# Designing an antibody against a DUF5659 domain-containing protein

The target is a DUF5659 domain-containing protein from Dadabacteria bacterium.

Target sequence: MHVETQDMWLTAFLTLNGLELHQLKDYGPRKLFVFKDDETFQRLKRNYYFNEGSVDPLELKNKIRELKSITVN

Starting antibody Fv, numbered sequentially along each chain: VH: QVQLQQSGAELVKPGASVKLSCKASGYTSTNSWFQWVKQRPGQGLEWIGEILQIYGIANYNQKFKGKATLTVDTSSSTAYMQLSSLTSEDSAVYYCANRHQYPEYWGQGTTLTVSS VL: DVVMTQTPLSLPVSLGDQASISCRSSQSLVEDDGESALHWYLQKPGQSPKLLIYKASNRFSGVPDRFSGSGSGTDFTLKISRVEAEDLGVYFCSQRYITTTTFGGGTKLEIK

Structure prediction before any mutation:
């Protein structure tokens, strides 16, 4: 099963914590980042929303730049 | 400036498979997409699919699912397209393009002829 | 899928004339930033396609300023203010609004 998200910041957090981006789709005005919906995804998503995750600031800046670059239409 | 060099012309029999290549050189980026386009003689352009170099994830035109398989070697900036179960309908010129954000560059094309 | 319709199919001109090519999409191509995901290409005889205009109106590097693109949403126009011999070939529009890219059928610019 897969989960789609439009949240670029969540996507950056997930990939910096070791998840692989499964797919990148565009069904209209919005890009969708696709991940496998597994136990690791759900744990990291909880950590993100409950302020229990961390990332290096420079790595986050670089990841956001990368995600913006690959989503240009 | 990016330059794309595609593999040479192919003459193959029906039912076979072929693997075409597209090498990008110059100031390429791993954040780029390789795209593949089919053009039959005297006809327009038909998008086959694309593959993101950095993650190797591919999107396909539904028409080409099962026909085309896209891969990429990130270290050599080379994209590949395998076409399977070839028929005369697959005879065409196949182009690759490399796009990083808005700059976009095209290869010279590879002519595939499927003939019995 | 997004259907792209180009008119005319063939556009005979004299050198020095203005040329105008139309492209229409089956749905709006406007993205969140207000720009349209509509691009123009030229395929000269015996050559691969080359990018001319991106996001409806932006000239790609090295494209002469006699080329201009306009329009938004579903209706787009490519104009050539003074056609030169090197401008001859087939013009295609394309959309990248959704993942499955589609092209217009092409407009052949040729000498009368």
């Amino acid at each position: 099963m897969h989960v789609e998200t439009q949240d670029m910041w969540l996507t950056a957090f997930l990939t910096l914590n070791g998840l692989e981006l499964h797919q990148l789709k565009d069904y209209g005005p919005r890009k969708l980042f696709v991940f496998k919906d597994d136990e690791t995804f759900q744990r990291l998503k909880r950590n993100y929303y409950f302020n229990e995750g961390s990332v290096d600031p420079l790595e986050l800046k670089n990841k956001i730049r990368e995600l913006k670059s690959i989503t240009v239409n | 400036q990016v330059q794309l060099q595609q593999s040479g012309a192919e003459l193959v029999k029906p039912g076979a498979s072929v693997k075409l290549s597209c090498k990008a050189s110059g100031y390429t980026s791993t954040n780029s997409w390789f795209q593949w386009v089919k053009q039959r003689p005297g006809q327009g352009l038909e998008w086959i699919g694309e593959i993101l170099q950095i993650y190797g994830i591919a999107n396909y035109n539904q028409k080409f699912k099962g026909k085309a398989t896209l891969t990429v070697d990130t270290s050599s900036s080379t994209a590949y397209m395998q076409l399977s179960s070839l028929t005369s309908e697959d005879s065409a010129v196949y182009y690759c393009a490399n796009r990083h954000q808005y700059p976009e560059y095209w290869g010279q094309g590879t002519t595939l002829t499927v003939s019995s | 899928d997004v259907v792209m319709t180009q008119t005319p199919l063939s556009l005979p001109v004299s050198l020095g004339d203005q040329a105008s090519i139309s492209c229409r999409s089956s749905q709006s191509l406007v993205e969140d930033d207000g720009e349209s995901a509509l691009h123009w290409y030229l395929q000269k005889p015996g050559q691969s396609p080359k990018l001319l205009i991106y996001k409806a109106s932006n000239r790609f590097s090295g494209v002469p300023d006699r080329f201009s693109g306009s329009g938004s949403g579903t209706d787009f126009t490519l104009k050539i203010s003074r056609v030169e011999a090197e401008d001859l070939g087939v013009y295609f529009c394309s959309q990248r609004y959704i993942t499955t890219t589609t092209f217009g059928g092409g407009t052949k610019l040729e000498i009368k």

All structures and outcomes here are computed predictions, and none has been tested experimentally.

## The heavy-chain loops and the target's helical face

What does heavy H100→Y + Q101→E do to the starting design? The pair is predicted to improve binding and becomes the reference. In CDR-H3, heavy E101 keeps the glutamine's hydrogen bond to target S69 and its packing on S69 and V72, while heavy Y100 gives up the histidine's bond to S69. Light D32 also comes to rest on target P29. A carboxylate is a good acceptor for a serine hydroxyl, which may help, but neither mutation can be credited alone.

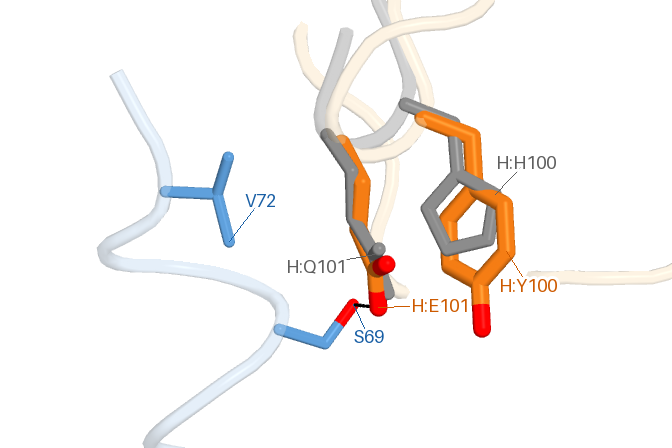
Heavy H100→Y + Q101→E near target S69 and V72, with old side chains gray, new ones orange and target residues blue. Throughout, dashed lines are the polar contacts of just the one model drawn; some don't hold up in repeat predictions, and the text doesn't count them.

How does the reference respond to heavy N31→D + N59→Y + Y102→K with light Y97→Q? This variant is predicted to impair binding severely, and no reliable pose emerges. Heavy N31 lay against target I70, heavy Y102 against V72 and N73, and light Y97 against G28 and P29; heavy N59 only grazed the target. Putting charged or polar groups on these largely nonpolar patches may be the cost.

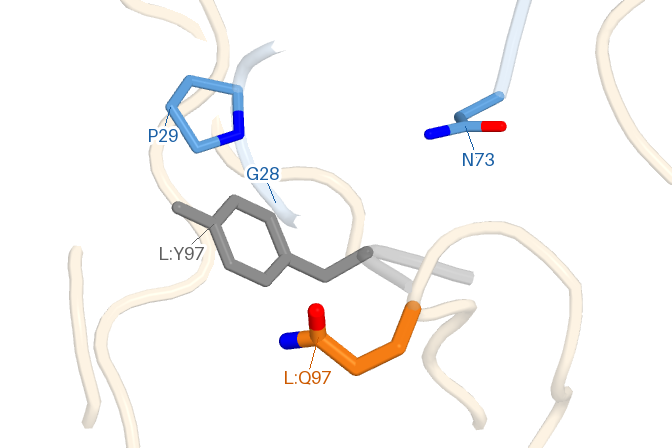
Light Y97→Q near target G28, P29 and N73, with the variant laid onto the earlier pose.

What about heavy I57→R alone? It is computed to be highly unfavorable, leaving the antibody's placement uncertain. The isoleucine, in CDR-H2, packs against target L21, H22 and Q23. A long, charged arginine probably cannot replace that compact hydrophobic contact.

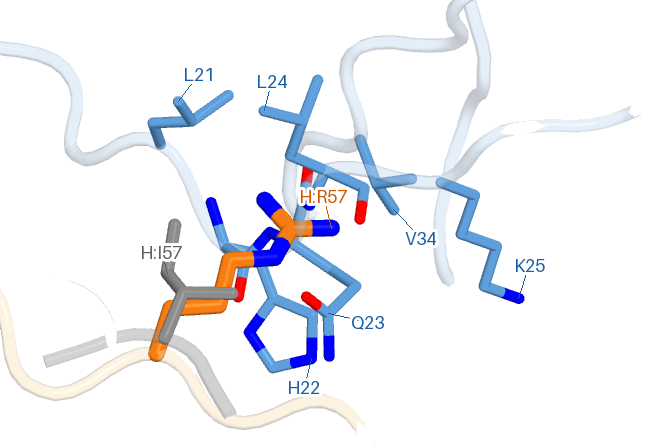
Heavy I57→R near target L21 through K25, with the variant laid onto the earlier pose.

What happens with heavy T28→I + R99→K + E101→M and light I98→T? The variant underperforms badly in silico. Heavy K99 still bonds to the backbone of target V72, and heavy M101 still packs on S69 and V72, but methionine cannot keep the hydrogen bond to S69. Heavy Y55 also slips off target I70. Heavy position 28 and light position 98 have little or no contact either way. These losses may contribute, though light T99 gains bonds to target D26.

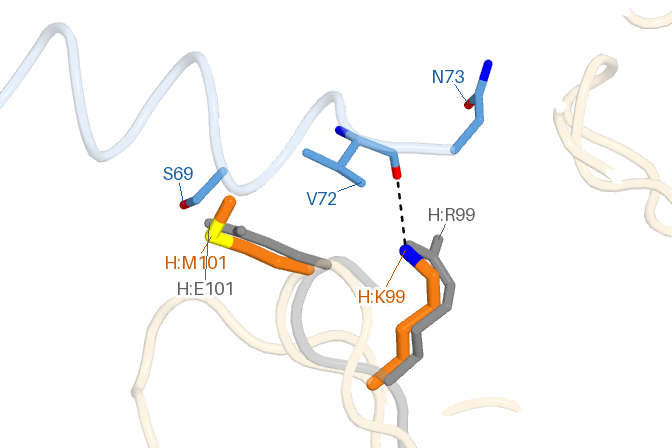
Heavy R99→K + E101→M near target S69, V72 and N73.

Does CDR-H2 accept heavy L52→G + Y55→L? The pair is predicted to destabilize the complex greatly, with no trustworthy pose. Heavy L52 covered target I70, while heavy Y55 packed on L21, E66 and I70 and hydrogen-bonded to K63 and E66. Glycine has no side chain to pack and leucine has no hydroxyl, so both kinds of grip on the helix are probably weakened.

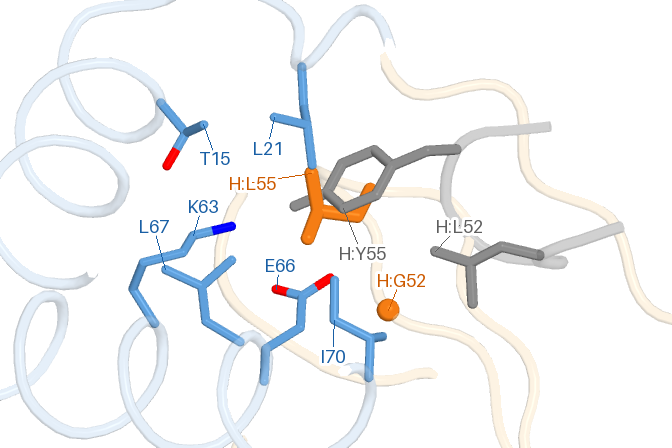
Heavy L52→G + Y55→L near target L21, K63, E66 and I70.

And heavy L52→T + I54→S + Y100→N + Y102→F? This set is predicted to weaken binding sharply, and the pose is again unresolved. Heavy I54 and Y100 only brushed the target. Threonine offers less nonpolar surface to target I70 than leucine did, and phenylalanine removes a hydroxyl near V72 and N73, but the cause cannot be isolated.

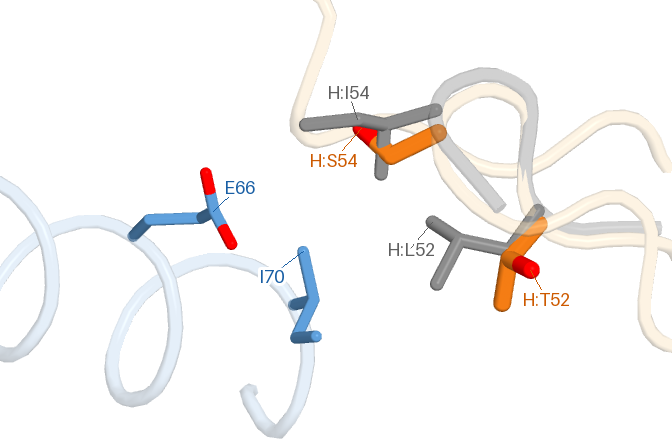
Heavy L52→T + I54→S near target E66 and I70, with the variant laid onto the earlier pose.

How does heavy N31→L + W33→M + I57→R with light Y97→W fare? It is computed to be very unfavorable and yields no dependable pose. Heavy W33, in CDR-H1, packs on target L24 and hydrogen-bonds to the backbone of I70, a donor role methionine cannot fill. However, heavy I57→R was very damaging by itself, so little can be learned about the other mutations.

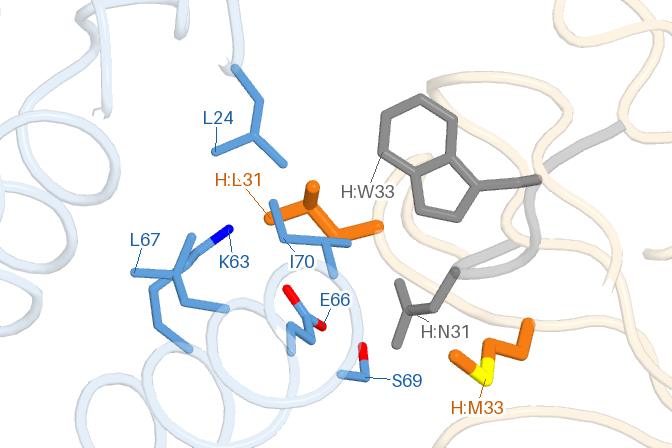
Heavy N31→L + W33→M near target L24 and the helix from K63 to I70.

## The light-chain loops and the target's turn around P29

What follows from light E31→Y? It is predicted to strengthen binding and is carried forward as the new reference. The CDR-L1 glutamate formed a salt bridge with target K31 and bonded to N73, but sat near the like charge of D26. Tyrosine hydrogen-bonds to target D26, N73 and the backbone of K31, and packs on D26, P29, R30 and N73. Light D32 trades its packing on target P29 for a backbone bond. Relieving repulsion while adding a broad ring plausibly outweighs the lost salt bridge.

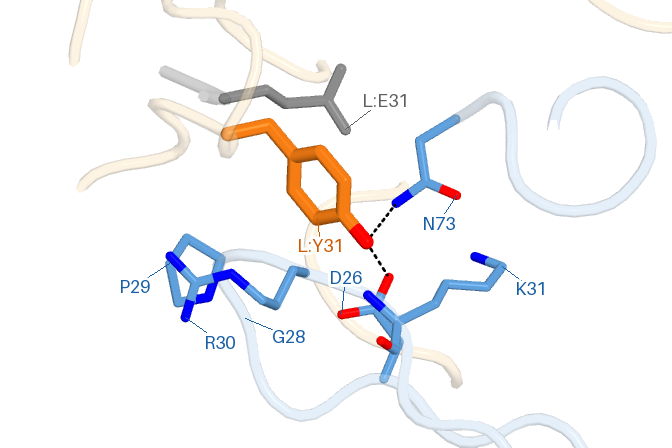
Light E31→Y among target D26, P29, R30, K31 and N73.

What does light A37→P + Y97→A bring? The pair underperforms the reference in silico. The proline makes a new contact with target N73, but the alanine in CDR-L3 no longer covers G28 and P29 as the tyrosine did. Light Y31 also loses its hold on target D26 and R30, so the new packing may not repay what is lost.

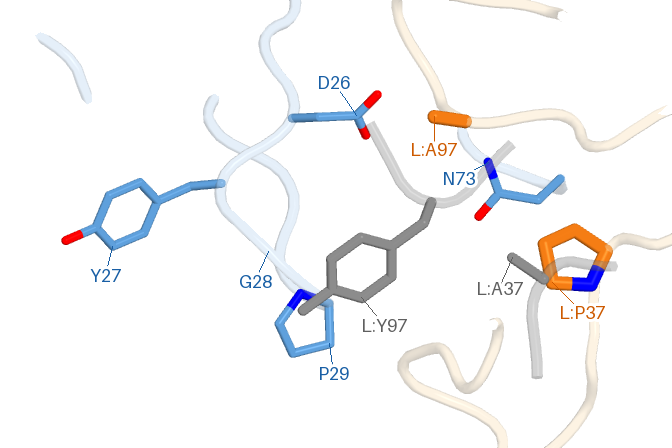
Light A37→P + Y97→A near target D26 through P29 and N73.

Can the interface take heavy L52→I + Y100→F with light Y31→P + R96→Y? The variant is predicted to impair binding greatly, and no convincing pose is found. The heavy mutations, beside target I70 and S69, are conservative. Proline, however, removes the ring and hydroxyl of light Y31, and light R96 had bonded to target N73 through its backbone. The light mutations are plausible suspects, though neither is isolated.

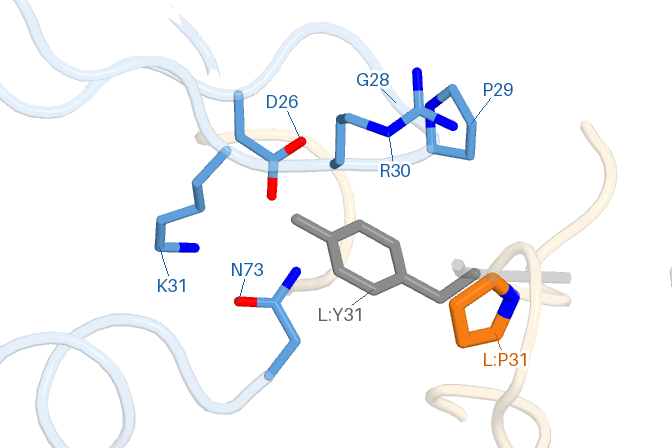
Light Y31→P near target D26, P29, K31 and N73, with the variant laid onto the earlier pose.

## Around the target's C-terminus and strand edge

What comes of heavy R99→K with light T101→M? The pair is predicted to destabilize the complex severely, leaving the pose in doubt. Heavy R99 bonded to the backbone of target V72, whereas light T101 had no steady contact. Both lysine variants so far fare badly, hinting that arginine's broader bonding group matters, but each carries other mutations.

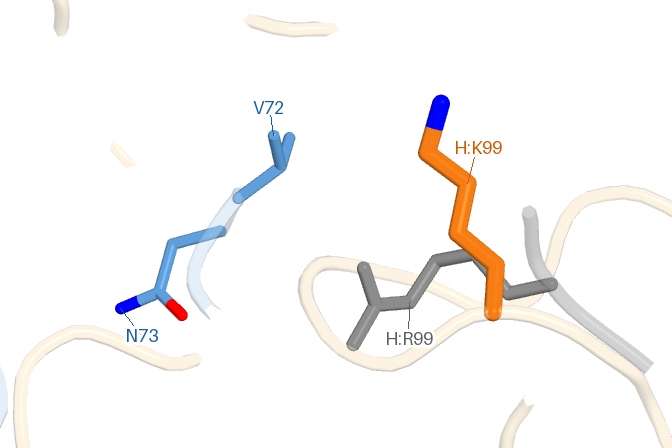
Heavy R99→K near target V72 and N73, with the variant laid onto the earlier pose.

How about heavy Y55→H + I57→L with light D32→S + Y97→F? This variant falls far short in silico, with no settled pose. Histidine may be too short to reach target K63 and E66, and leucine branches differently against L21 and Q23. Light D32 had touched target P29 and R30, and light Y97 had covered G28 and P29. Even these modest substitutions appear costly together.

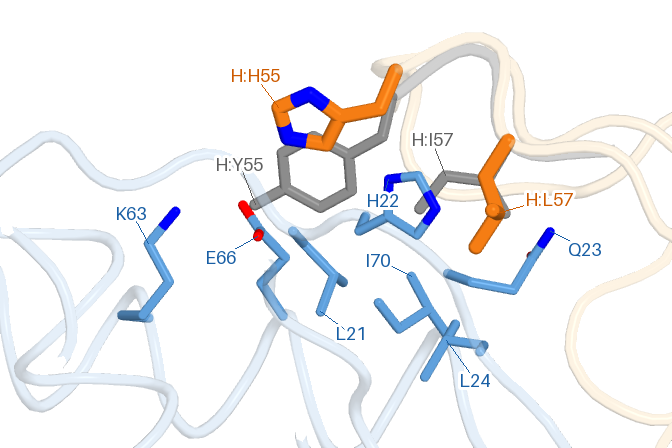
Heavy Y55→H + I57→L near target L21, Q23, K63 and E66, with the variant laid onto the earlier pose.

What does light A37→P do by itself? It is predicted to weaken binding. Proline again packs on target N73, where alanine had no steady contact. Meanwhile, light Y31 loses contact with target R30 and the K31 backbone, and light D32 loses its bond to P29. In this setting, the rigid residue may unsettle its neighbors in CDR-L1.

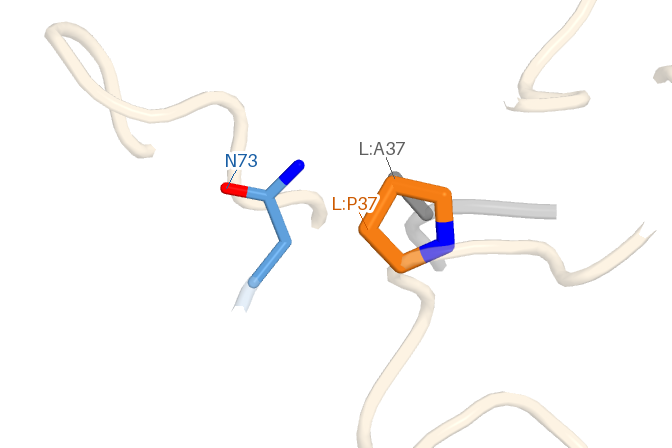
Light A37→P beside target N73.

Does light K55→R, in CDR-L2, make a difference? It is computed to be strongly unfavorable. The lysine only skimmed target N73, and the arginine has no lasting contact. Light Y31 loses its interactions with target D26 and the K31 backbone, but the local contacts do not explain so large an effect.

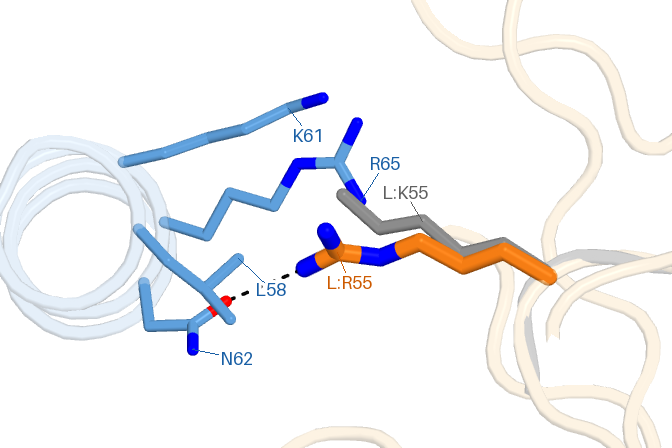
Light K55→R with target L58, K61, N62 and R65, the old binder laid onto the new pose.

What is the effect of light R96→W? It is predicted to impair binding severely. The backbone bond to target N73 disappears, and the heavy chain loses hydrogen bonds too: W33 to target I70, R99 to V72 and E101 to S69. The bulky ring seems to disturb how the target's whole C-terminal end is seated.

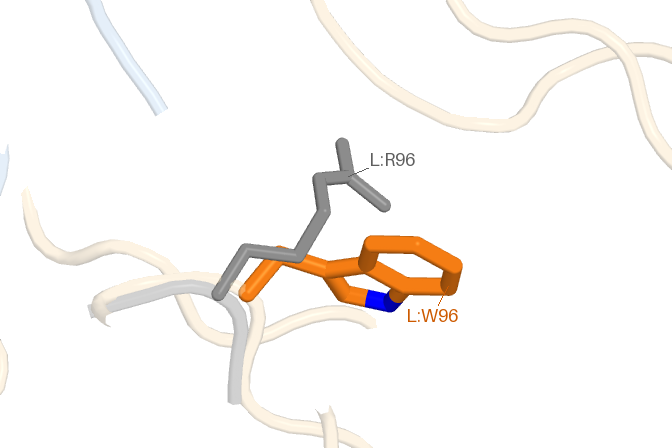
Light R96→W, with the old binder laid onto the new pose and no target residue close enough to draw.

What happens with heavy N59→D? It is predicted to destabilize the complex. In the current reference, this asparagine hydrogen-bonds to the backbone of target L24. Aspartate loses that bond and places a negative charge near target D26, while light Y31 lets go of D26 and R30. A neutral amide appears to suit this strand edge better.

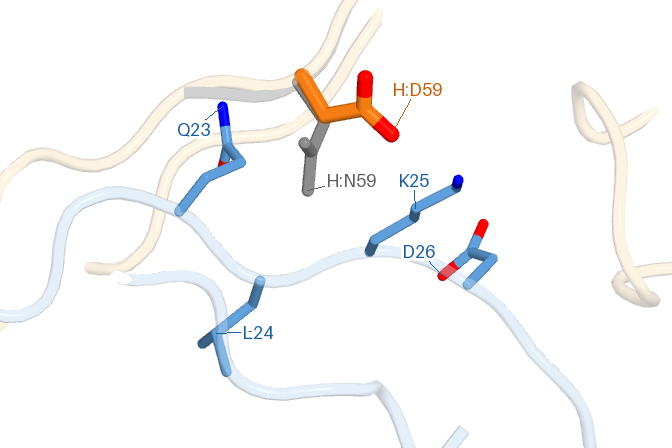
Heavy N59→D beside target Q23 through D26.

And heavy Y102→N with light A37→P + Y97→A + T99→S? This variant outperforms the reference in silico and replaces it. Light P37 packs on target P29 and N73, and light A97 lies against G28 with a backbone-to-backbone hydrogen bond. Heavy W33 gains packing on target K31, and heavy E50 forms a salt bridge with it, despite nearing D26. Heavy N102 and light S99 make only faint contact, and light Y31 releases target D26 and R30.

Since light A37→P + Y97→A was unfavorable without them, heavy Y102→N and light T99→S, singly or together, change the outcome. The smaller side chains may let the target settle differently.

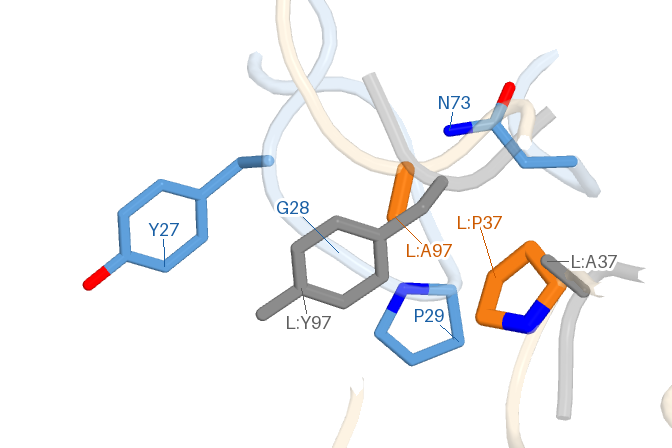
Light A37→P + Y97→A near target Y27, G28, P29 and N73.

## What the target wants from a binder

The best design combines heavy H100→Y + Q101→E + Y102→N with light E31→Y + A37→P + Y97→A + T99→S. It far outperforms the start in silico, and its interface is predicted with confidence.

Final sequence: VH: QVQLQQSGAELVKPGASVKLSCKASGYTSTNSWFQWVKQRPGQGLEWIGEILQIYGIANYNQKFKGKATLTVDTSSSTAYMQLSSLTSEDSAVYYCANRYENPEYWGQGTTLTVSS VL: DVVMTQTPLSLPVSLGDQASISCRSSQSLVYDDGESPLHWYLQKPGQSPKLLIYKASNRFSGVPDRFSGSGSGTDFTLKISRVEAEDLGVYFCSQRAISTTTFGGGTKLEIK

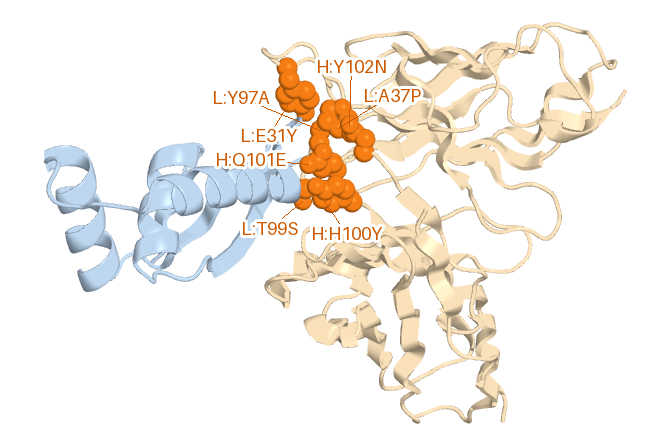
The final complex, with the target pale blue, the binder pale orange and side chains that differ from the start as orange spheres.

On the helix and neighboring strand, the predictions favor hydrophobic packing edged with hydrogen bonds. Heavy L52 covers target I70, heavy I57 covers L21 and Q23, and heavy W33 links L24, K31 and I70. Heavy Y55 supplies a ring and a hydroxyl for target K63 and E66, and heavy N59 a neutral amide for the L24 backbone.

At the C-terminus, they favor a hydrogen-bond acceptor at heavy 101 for target S69 and keeping the arginines at heavy 99 and light 96. Around target G28 and P29, they favor tyrosine at light 31, with light P37 and A97 helping only alongside the accompanying mutations.

They disfavor arginine at heavy 57 or light 55, tryptophan at light 96 and trimming heavy 52 and 55 together. Acidic residues at light 31 or heavy 59, near target D26, also lose out, although heavy E50 is tolerated nearby, paired with target K31.